Designing a minibinder against an ArsR-family regulator from Jannaschia faecimaris

The target is a transcriptional regulator of the ArsR family from Jannaschia faecimaris, a family of small DNA-binding proteins that often respond to metals. The surface covered by the binder is mostly greasy and helical, with leucines and aromatic side chains at its centre, a few charged residues around them, and the start of the chain along one edge. The binder is an 88-residue helical minibinder. Every structure and every ranking here is computed; nobody has measured binding for any of these designs.

Target sequence: MQVLRLLAEPERHFGHQWSADAVEFGVCMTMITEELGVAQPTASKHLDILKQAGFITVRRHQKRSYCKRDEQAITNYLNWLQQELSLQSES

Starting binder sequence: SSEFERRVERVAARFERAARRAKSERSRSGLRRLRRAVREFASGSIDLKEFARRSGAILAELDPEDRDDALEILPQFVKIIKEHRRAQ

In silico complex, binder last:
């Protein structure tokens, strides 16, 4: 599954979304599930893993859930991994 | 093999599939090194601190799209680790 890769180019993959702007607002979970081509419970479990990791945010609007990459949280995660190495190298 | 080992091998397989999609040798090598690090952690050859050190270094060298693929896989592996440690 390639949710983060798809959400990196939301206009390219989801520019046809009518319910809200895919770039500014986020991509509806239903459209992500359809693009992934998997059963909805499988897609929902994967999206929840990414949300719990902080790599996506999910907001509700008009009874739909919209997903967007959290670029700052992704950057923070990468820095956290590198900071572990920096902390370990103190002499 | 144990349930933990089977779950780890599914994660390793995901890294291999991502490596096959990668277009640069740098990214292919990095994703295969992540696969190896996952296996070495699961076997006890390296601890969590060393795994984090290696994975951070590898992620920094990947092309952006391949880094995104690795970021899709790593939280699943972290979840497997946490669940395994609770069962201990």
């Amino acid at each position: 599954m390639q949710v983060l890769r798809l959400l990196a180019e939301p206009e390219r993959h989801f520019g046809h979304q009518w319910s809200a702007d895919a770039v500014e607002f986020g991509v509806c979970m239903t459209m992500i599930t359809e693009e992934l081509g998997v059963a909805q419970p499988t897609a929902s479990k994967h999206l929840d893993i990414l949300k719990q990791a902080g790599f996506i945010t999910v907001r509700r609007h008009q009874k739909r859930s919209y997903c967007k990459r959290d670029e700052q949280a992704i950057t923070n995660y990468l820095n956290w991994l590198q900071q572990e190495l920096s902390l370990q190298s103190e002499s | 093999s144990s349930e933990f080992e089977r779950r780890v091998e599914r994660v390793a397989a995901r890294f291999e599939r991502a490596a096959r999609r990668a277009k640069s040798e740098r990214s292919r090598s990095g994703l295969r090194r992540l696969r190896r690090a996952v296996r070495e952690f699961a076997s006890g050859s390296i601890d969590l601190k060393e795994f984090a050190r290696r994975s951070g270094a590898i992620l920094a060298e990947l092309d952006p799209e391949d880094r995104d693929d690795a970021l899709e896989i790593l939280p699943q592996f972290v979840k497997i680790i946490k669940e395994h440690r609770r069962a201990q």

On the target, the covered patch includes M1 to R5, H46, I49, L50, Q52, A53, F55, R69, I74, Y77, L78, and the stretch from W80 to L87. In the starting design, helix 4 of the binder does most of the work. Binder D66 and D69 form salt bridges with target R5, and binder D68 forms one with target R69. Binder E72 hydrogen-bonds to the backbone of target Q2, V3 and L4, and also to H46. Binder L71 lies against target F55 and Y77, while binder P75 covers A53 and F55.

The first candidate makes one change, P75->E, in helix 4. The old proline rests on target A53 and F55. The candidate ranks worse, and the best design so far stays as it is. The model gives no trustworthy placement for E75, so its contacts can't be read. A likely reason is that a charged side chain is a poor match for the greasy surface around F55.

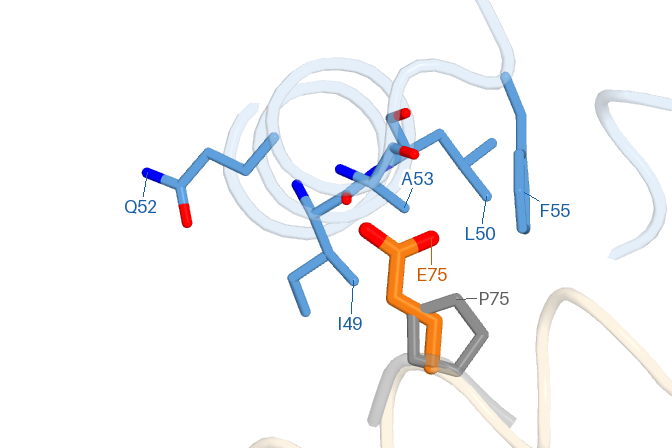
P75->E, with the old side chain in gray, the new one in orange and target residues I49, L50, Q52, A53 and F55 in blue; the variant is laid onto the earlier design's pose. Only one of the repeated predictions is pictured each time, with dashes for its possible hydrogen bonds; only those that persist from model to model count as bonds in the text.

A candidate with A60->L works on helix 3, where the small A60 only grazes target Q82. It is predicted to impair binding, and the change is dropped. Again the model does not settle on a reliable position for the new residue. Leucine is much larger than alanine, so crowding is a plausible cause, though no contacts are available to confirm it.

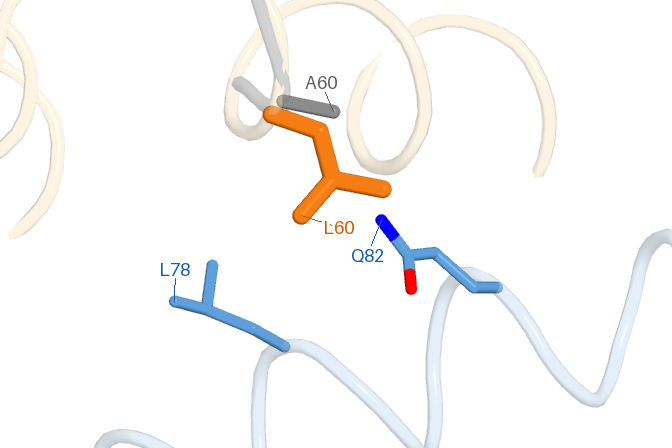
A60->L near target residues L78 and Q82, with the variant laid onto the earlier design's pose.

The next candidate combines D66->K, R67->M and D68->E in helix 4. Before the changes, D66 pairs with target R5, R67 lies on L78, and D68 touches L4 and pairs with R69. The candidate ranks about level, so it is not carried forward. The pose is different: K66 and M67 hold no steady contact, while E68 now hydrogen-bonds to the backbone of target Q2, V3 and L4 and to H46. These new bonds may make up for the lost salt bridges.

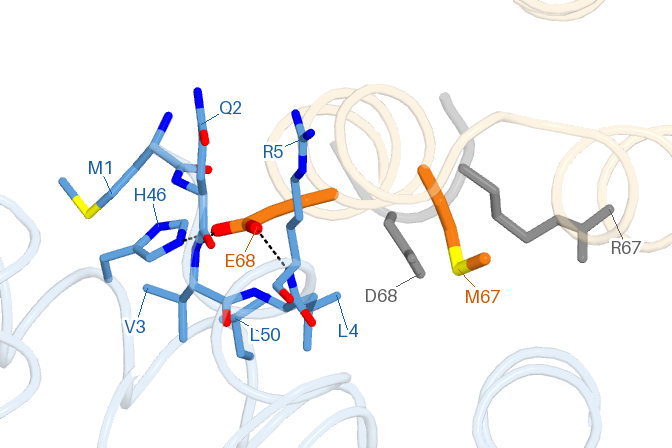
D68->E and R67->M near target residues M1, Q2, V3, L4, R5, H46 and L50.

Another candidate brings together R14->Y in helix 1, L59->Y in helix 3 and P75->V in helix 4. R14 brushes target M1 and H46, L59 brushes L78 and L81, and P75 rests on A53 and F55. Predicted binding is essentially unchanged, and the best design so far is kept. Y14 finds no steady partner, Y59 settles on L78, and V75 keeps F55 but not A53. Gains and losses are mixed, which may be why the ranking hardly moves.

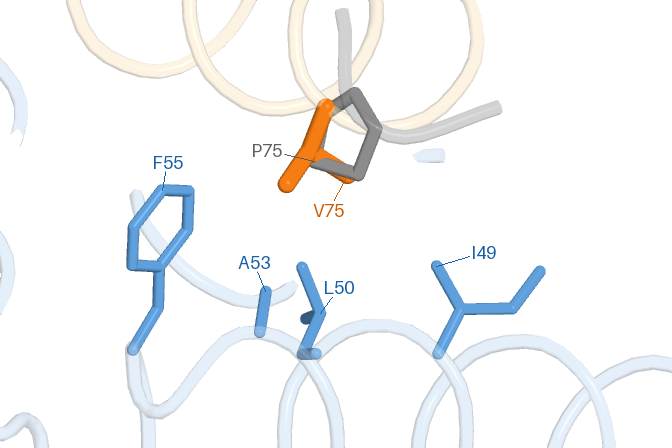
P75->V near target residues I49, L50, A53 and F55.

A candidate with K49->R, P75->A and K79->Q changes helices 3 and 4. Neither lysine has a steady target contact, and P75 has its usual place on A53 and F55. This candidate ranks better and becomes the best design so far. A75 touches target F55 and W80, Q79 grazes Q52, and R49 still has no steady partner. The pose shifts, bringing binder F41 onto L85 and both L48 and F51 onto L81, while E72 loses L4. The added greasy contact probably helps, but the three changes came together and none can be credited alone.

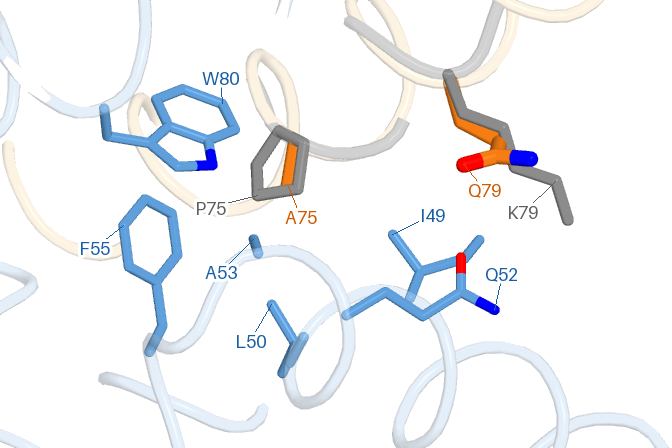
P75->A and K79->Q near target residues I49, L50, Q52, A53, F55 and W80, with the old binder laid onto the new pose.

On that new background, a candidate carries I81->T in helix 4. I81 lies against target L85. The result is about the same, and the change is not kept. T81 makes no steady contact, and in the shifted pose F41 and L48 lose their leucine contacts too. In exchange, binder R49 forms a salt bridge with target E84 and L59 reaches L78, which may offset the loss.

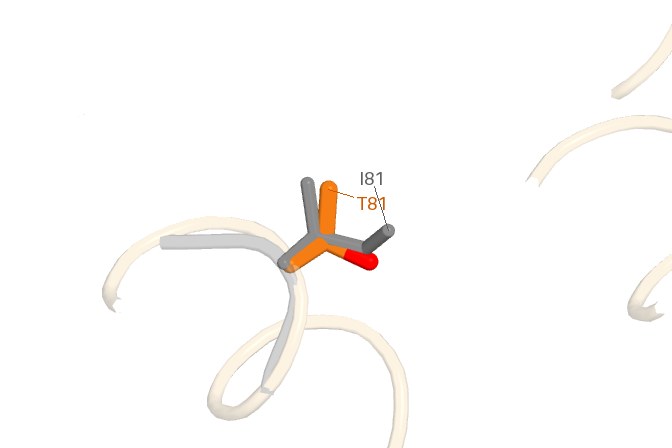
I81->T, with the old binder laid onto the new pose; no target residue is close enough to be drawn.

The change L59->I swaps one greasy side chain for another of equal size in helix 3, where L59 contacts target Y77. The candidate is predicted to impair binding and is set aside. I59 touches L78 instead, and the pose shifts so that F41 loses L85 and L48 loses both L81 and L85. Since size and polarity are matched, the different shape of the side chain is the likeliest cause.

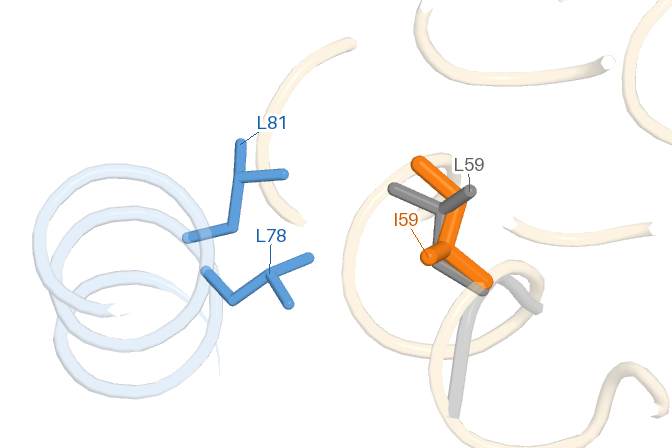
L59->I near target residues L78 and L81, with the old binder laid onto the new pose.

With A75->L, a candidate returns to the helix 4 position that now holds alanine against target F55 and W80. It ranks far worse, and A75 stays. The model offers no dependable placement for L75. Leucine is greasy, so polarity is not the problem; its extra bulk may be.

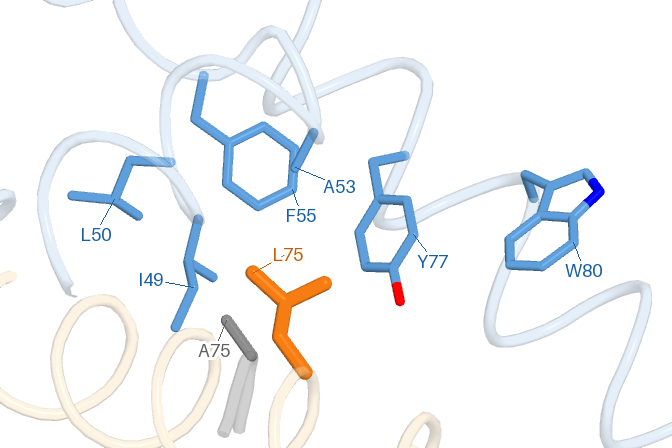
A75->L near target residues I49, L50, A53, F55, Y77 and W80.

The candidate with F51->M, E65->G and R85->V changes three contacting residues. F51 lies on target L81, E65 on R5, and R85 hydrogen-bonds to the backbone of L85. It ranks worse and is not adopted. M51 and V85 lose steady contact, and G65 keeps only a hydrogen bond from its own backbone to R5. F41 also loses L85, and S55 loses Y77. The broad loss of contact fits the result, but the three changes cannot be separated.

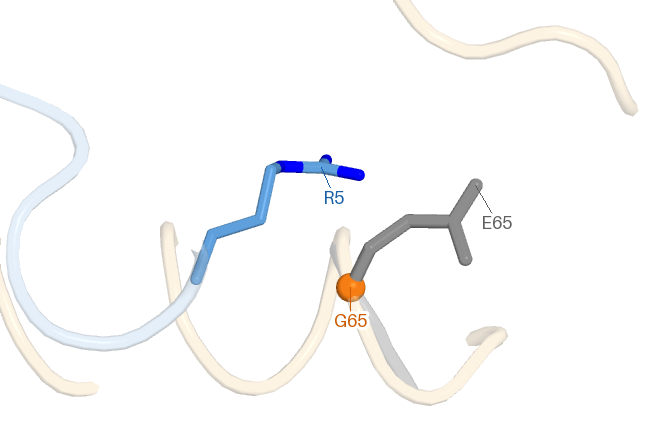
E65->G near target residue R5, with the old binder laid onto the new pose.

Three helix 4 changes make up the candidate Q79->E, I81->P and R85->E. Q79 grazes target Q52, I81 lies on L85, and R85 bonds to the backbone of L85. Predicted binding is worse, so the best design so far stands. E79 still only grazes Q52, while P81 and E85 have no steady contact. L59 gains L78, but F41 loses L85, and L48 and F51 lose L81. Losing so much contact with the leucines probably matters, though the share of each change is unknown.

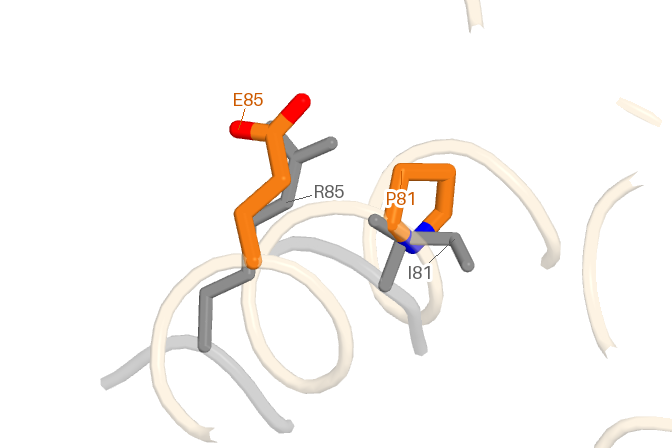
R85->E and I81->P, with the old binder laid onto the new pose; no target residue is close enough to be drawn.

The single change V78->L enlarges a helix 4 side chain that touches target W80, E84 and L85. The candidate ranks about the same and is not carried forward. L78 of the binder merely brushes target Y77. The pose shifts, F41 and L48 lose their leucine contacts, and L59 gains target L78. That one gain looks small beside the losses, so the contacts do not really explain the level ranking.

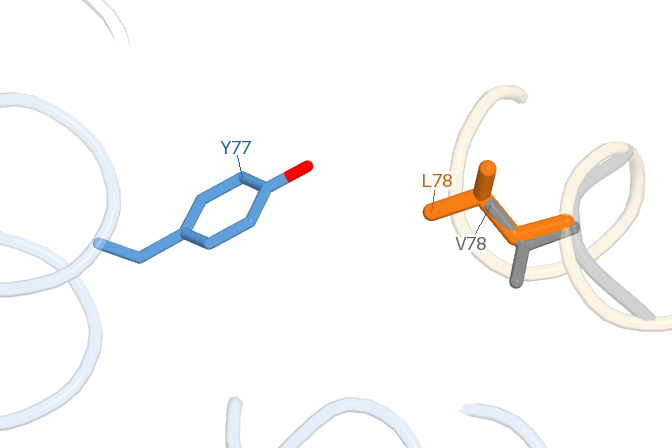
V78->L near target residue Y77, with the old binder laid onto the new pose.

In L71->I, the altered residue sits in helix 4 against target F55 and Y77. The candidate is predicted to impair binding, and L71 remains. I71 keeps F55 and picks up L4, but no longer touches Y77. Both side chains are equally greasy, so the loss of the aromatic Y77 is the plainest difference and a reasonable suspect.

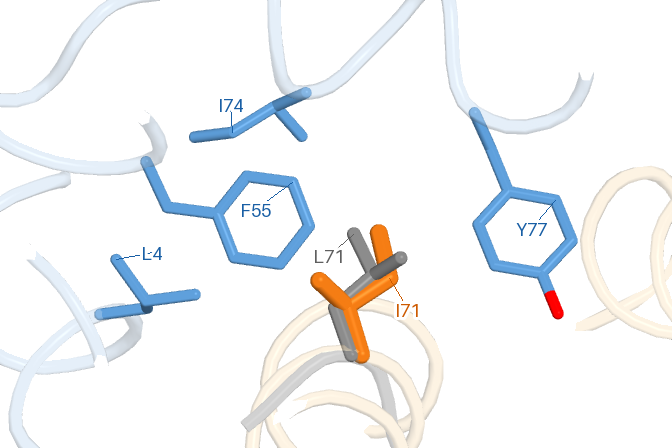
L71->I near target residues L4, F55, I74 and Y77.

A candidate with Q76->T alters a helix 4 residue that only skims target I49. It ranks better and becomes the best design so far. T76 still only skims I49, so its own contact explains little. Elsewhere, binder E72 regains its contact with target L4. Threonine is smaller and less polar than glutamine, which may suit a spot beside isoleucine, but the cause remains uncertain.

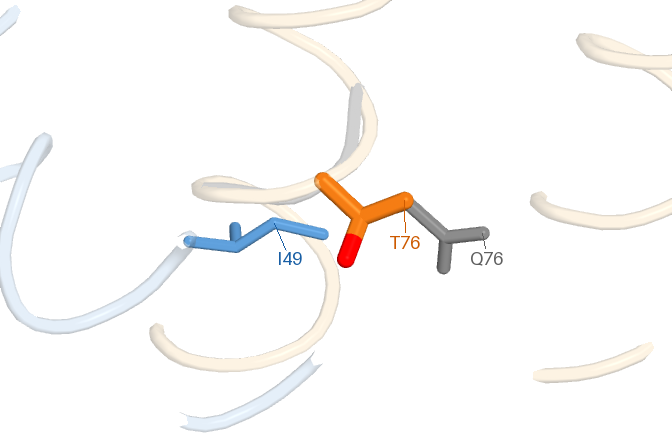
Q76->T near target residue I49.

The change G56->Q gives a side chain to a helix 3 position where glycine just grazes target Y77 and L78. This candidate is predicted to improve binding and replaces the best design so far. Q56 now lies firmly against both residues, while E72 loses its hydrogen bond to the backbone of Q2. The larger contact area over Y77 and L78 probably outweighs that loss.

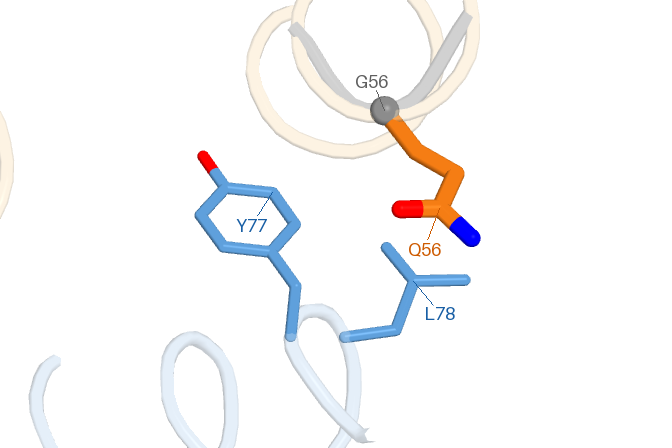
G56->Q near target residues Y77 and L78.

A candidate with E65->H, L71->V and Q79->S again touches several helix 4 positions. E65 lies on target R5, L71 on F55 and Y77, and Q79 skims Q52. It ranks far worse and is rejected. H65 both touches and hydrogen-bonds to R5, V71 contacts L4 and F55 but not Y77, and S79 has no steady contact. D68 also loses its contact with R5. Losing a negative charge near R5 and the contact with Y77 may both contribute; the candidate cannot say which matters more.

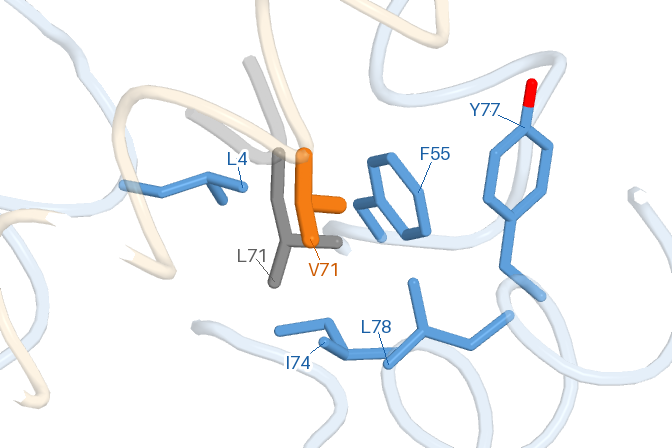
L71->V near target residues L4, F55, I74, Y77 and L78.

The candidate V78->Y puts a large aromatic ring where valine touches target W80, E84 and L85. It ranks far worse, and V78 is retained. Y78 makes no steady contact, and the shifted pose costs F41 and L48 their leucine contacts, although Q56 gains a hydrogen bond to the backbone of L78. Tyrosine is probably too bulky for this spot.

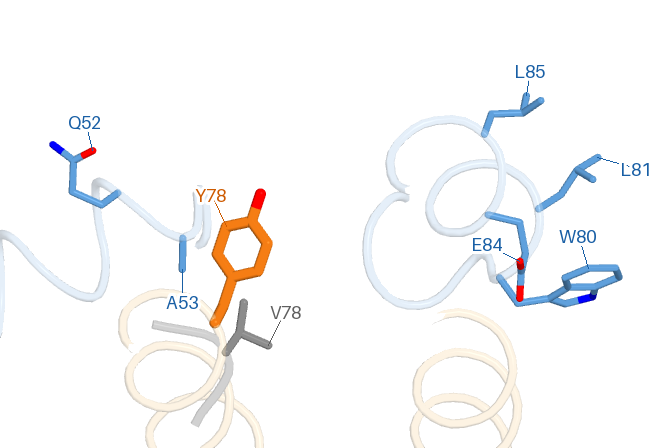
V78->Y near target residues Q52, A53, W80, L81, E84 and L85.

The best design overall is therefore the one that carries K49->R, G56->Q, P75->A, Q76->T and K79->Q. It ranks far better than the starting design, and its interface is modelled with confidence.

Final binder sequence: SSEFERRVERVAARFERAARRAKSERSRSGLRRLRRAVREFASGSIDLREFARRSQAILAELDPEDRDDALEILATFVQIIKEHRRAQ

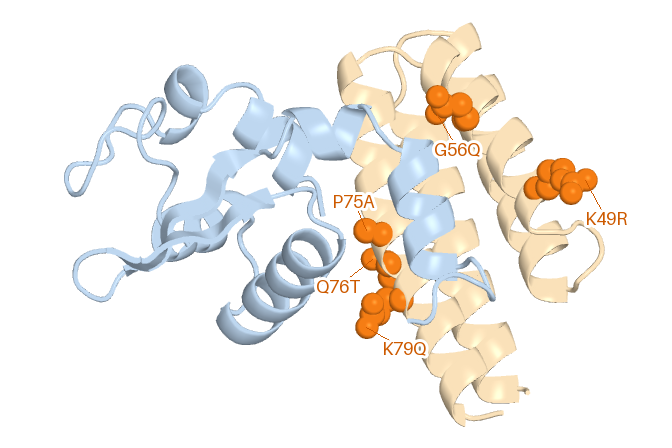
The whole final complex, with the target in pale blue, the binder in pale orange and the side chains that differ from the start as orange spheres.

Taken together, the predictions favor a binder that meets this target with a greasy core and an acidic edge. In the core, L71 should stay leucine to hold target F55 and Y77: isoleucine alone ranks worse, and valine appears only in a much worse group. L59 also does better as leucine than isoleucine, though tyrosine was level in a mixed candidate. F41, L48 and F51 supply greasy contact to L81 and L85, and that contact often disappears when the pose shifts. Even so, its loss does not always lower the ranking.

Size matters close to the surface. Position 75 favors a small, uncharged residue: alanine is in the best design, valine was level in company, and glutamate and leucine fare badly. Position 78 suits valine, tolerates leucine and rejects tyrosine. Position 60 is best left as alanine rather than leucine. Position 56 is the opposite case, where glutamine covers Y77 and L78 better than glycine. Threonine is favored at 76, for reasons the contacts leave open. I81 can become threonine without clear harm, while proline there was tested only in a worse group.

At the edge, D66, D68 and D69 offer negative charge to target R5 and R69, E65 adds contact with R5, and E72 bonds to the backbone near the start of the target chain. Keeping these acids is sensible, but the evidence is softer, because changes at 65, 66 and 68 were tried only in groups, and one such group was level in a different pose. What to avoid is clearer: charge against F55, and extra bulk where the helices already sit close.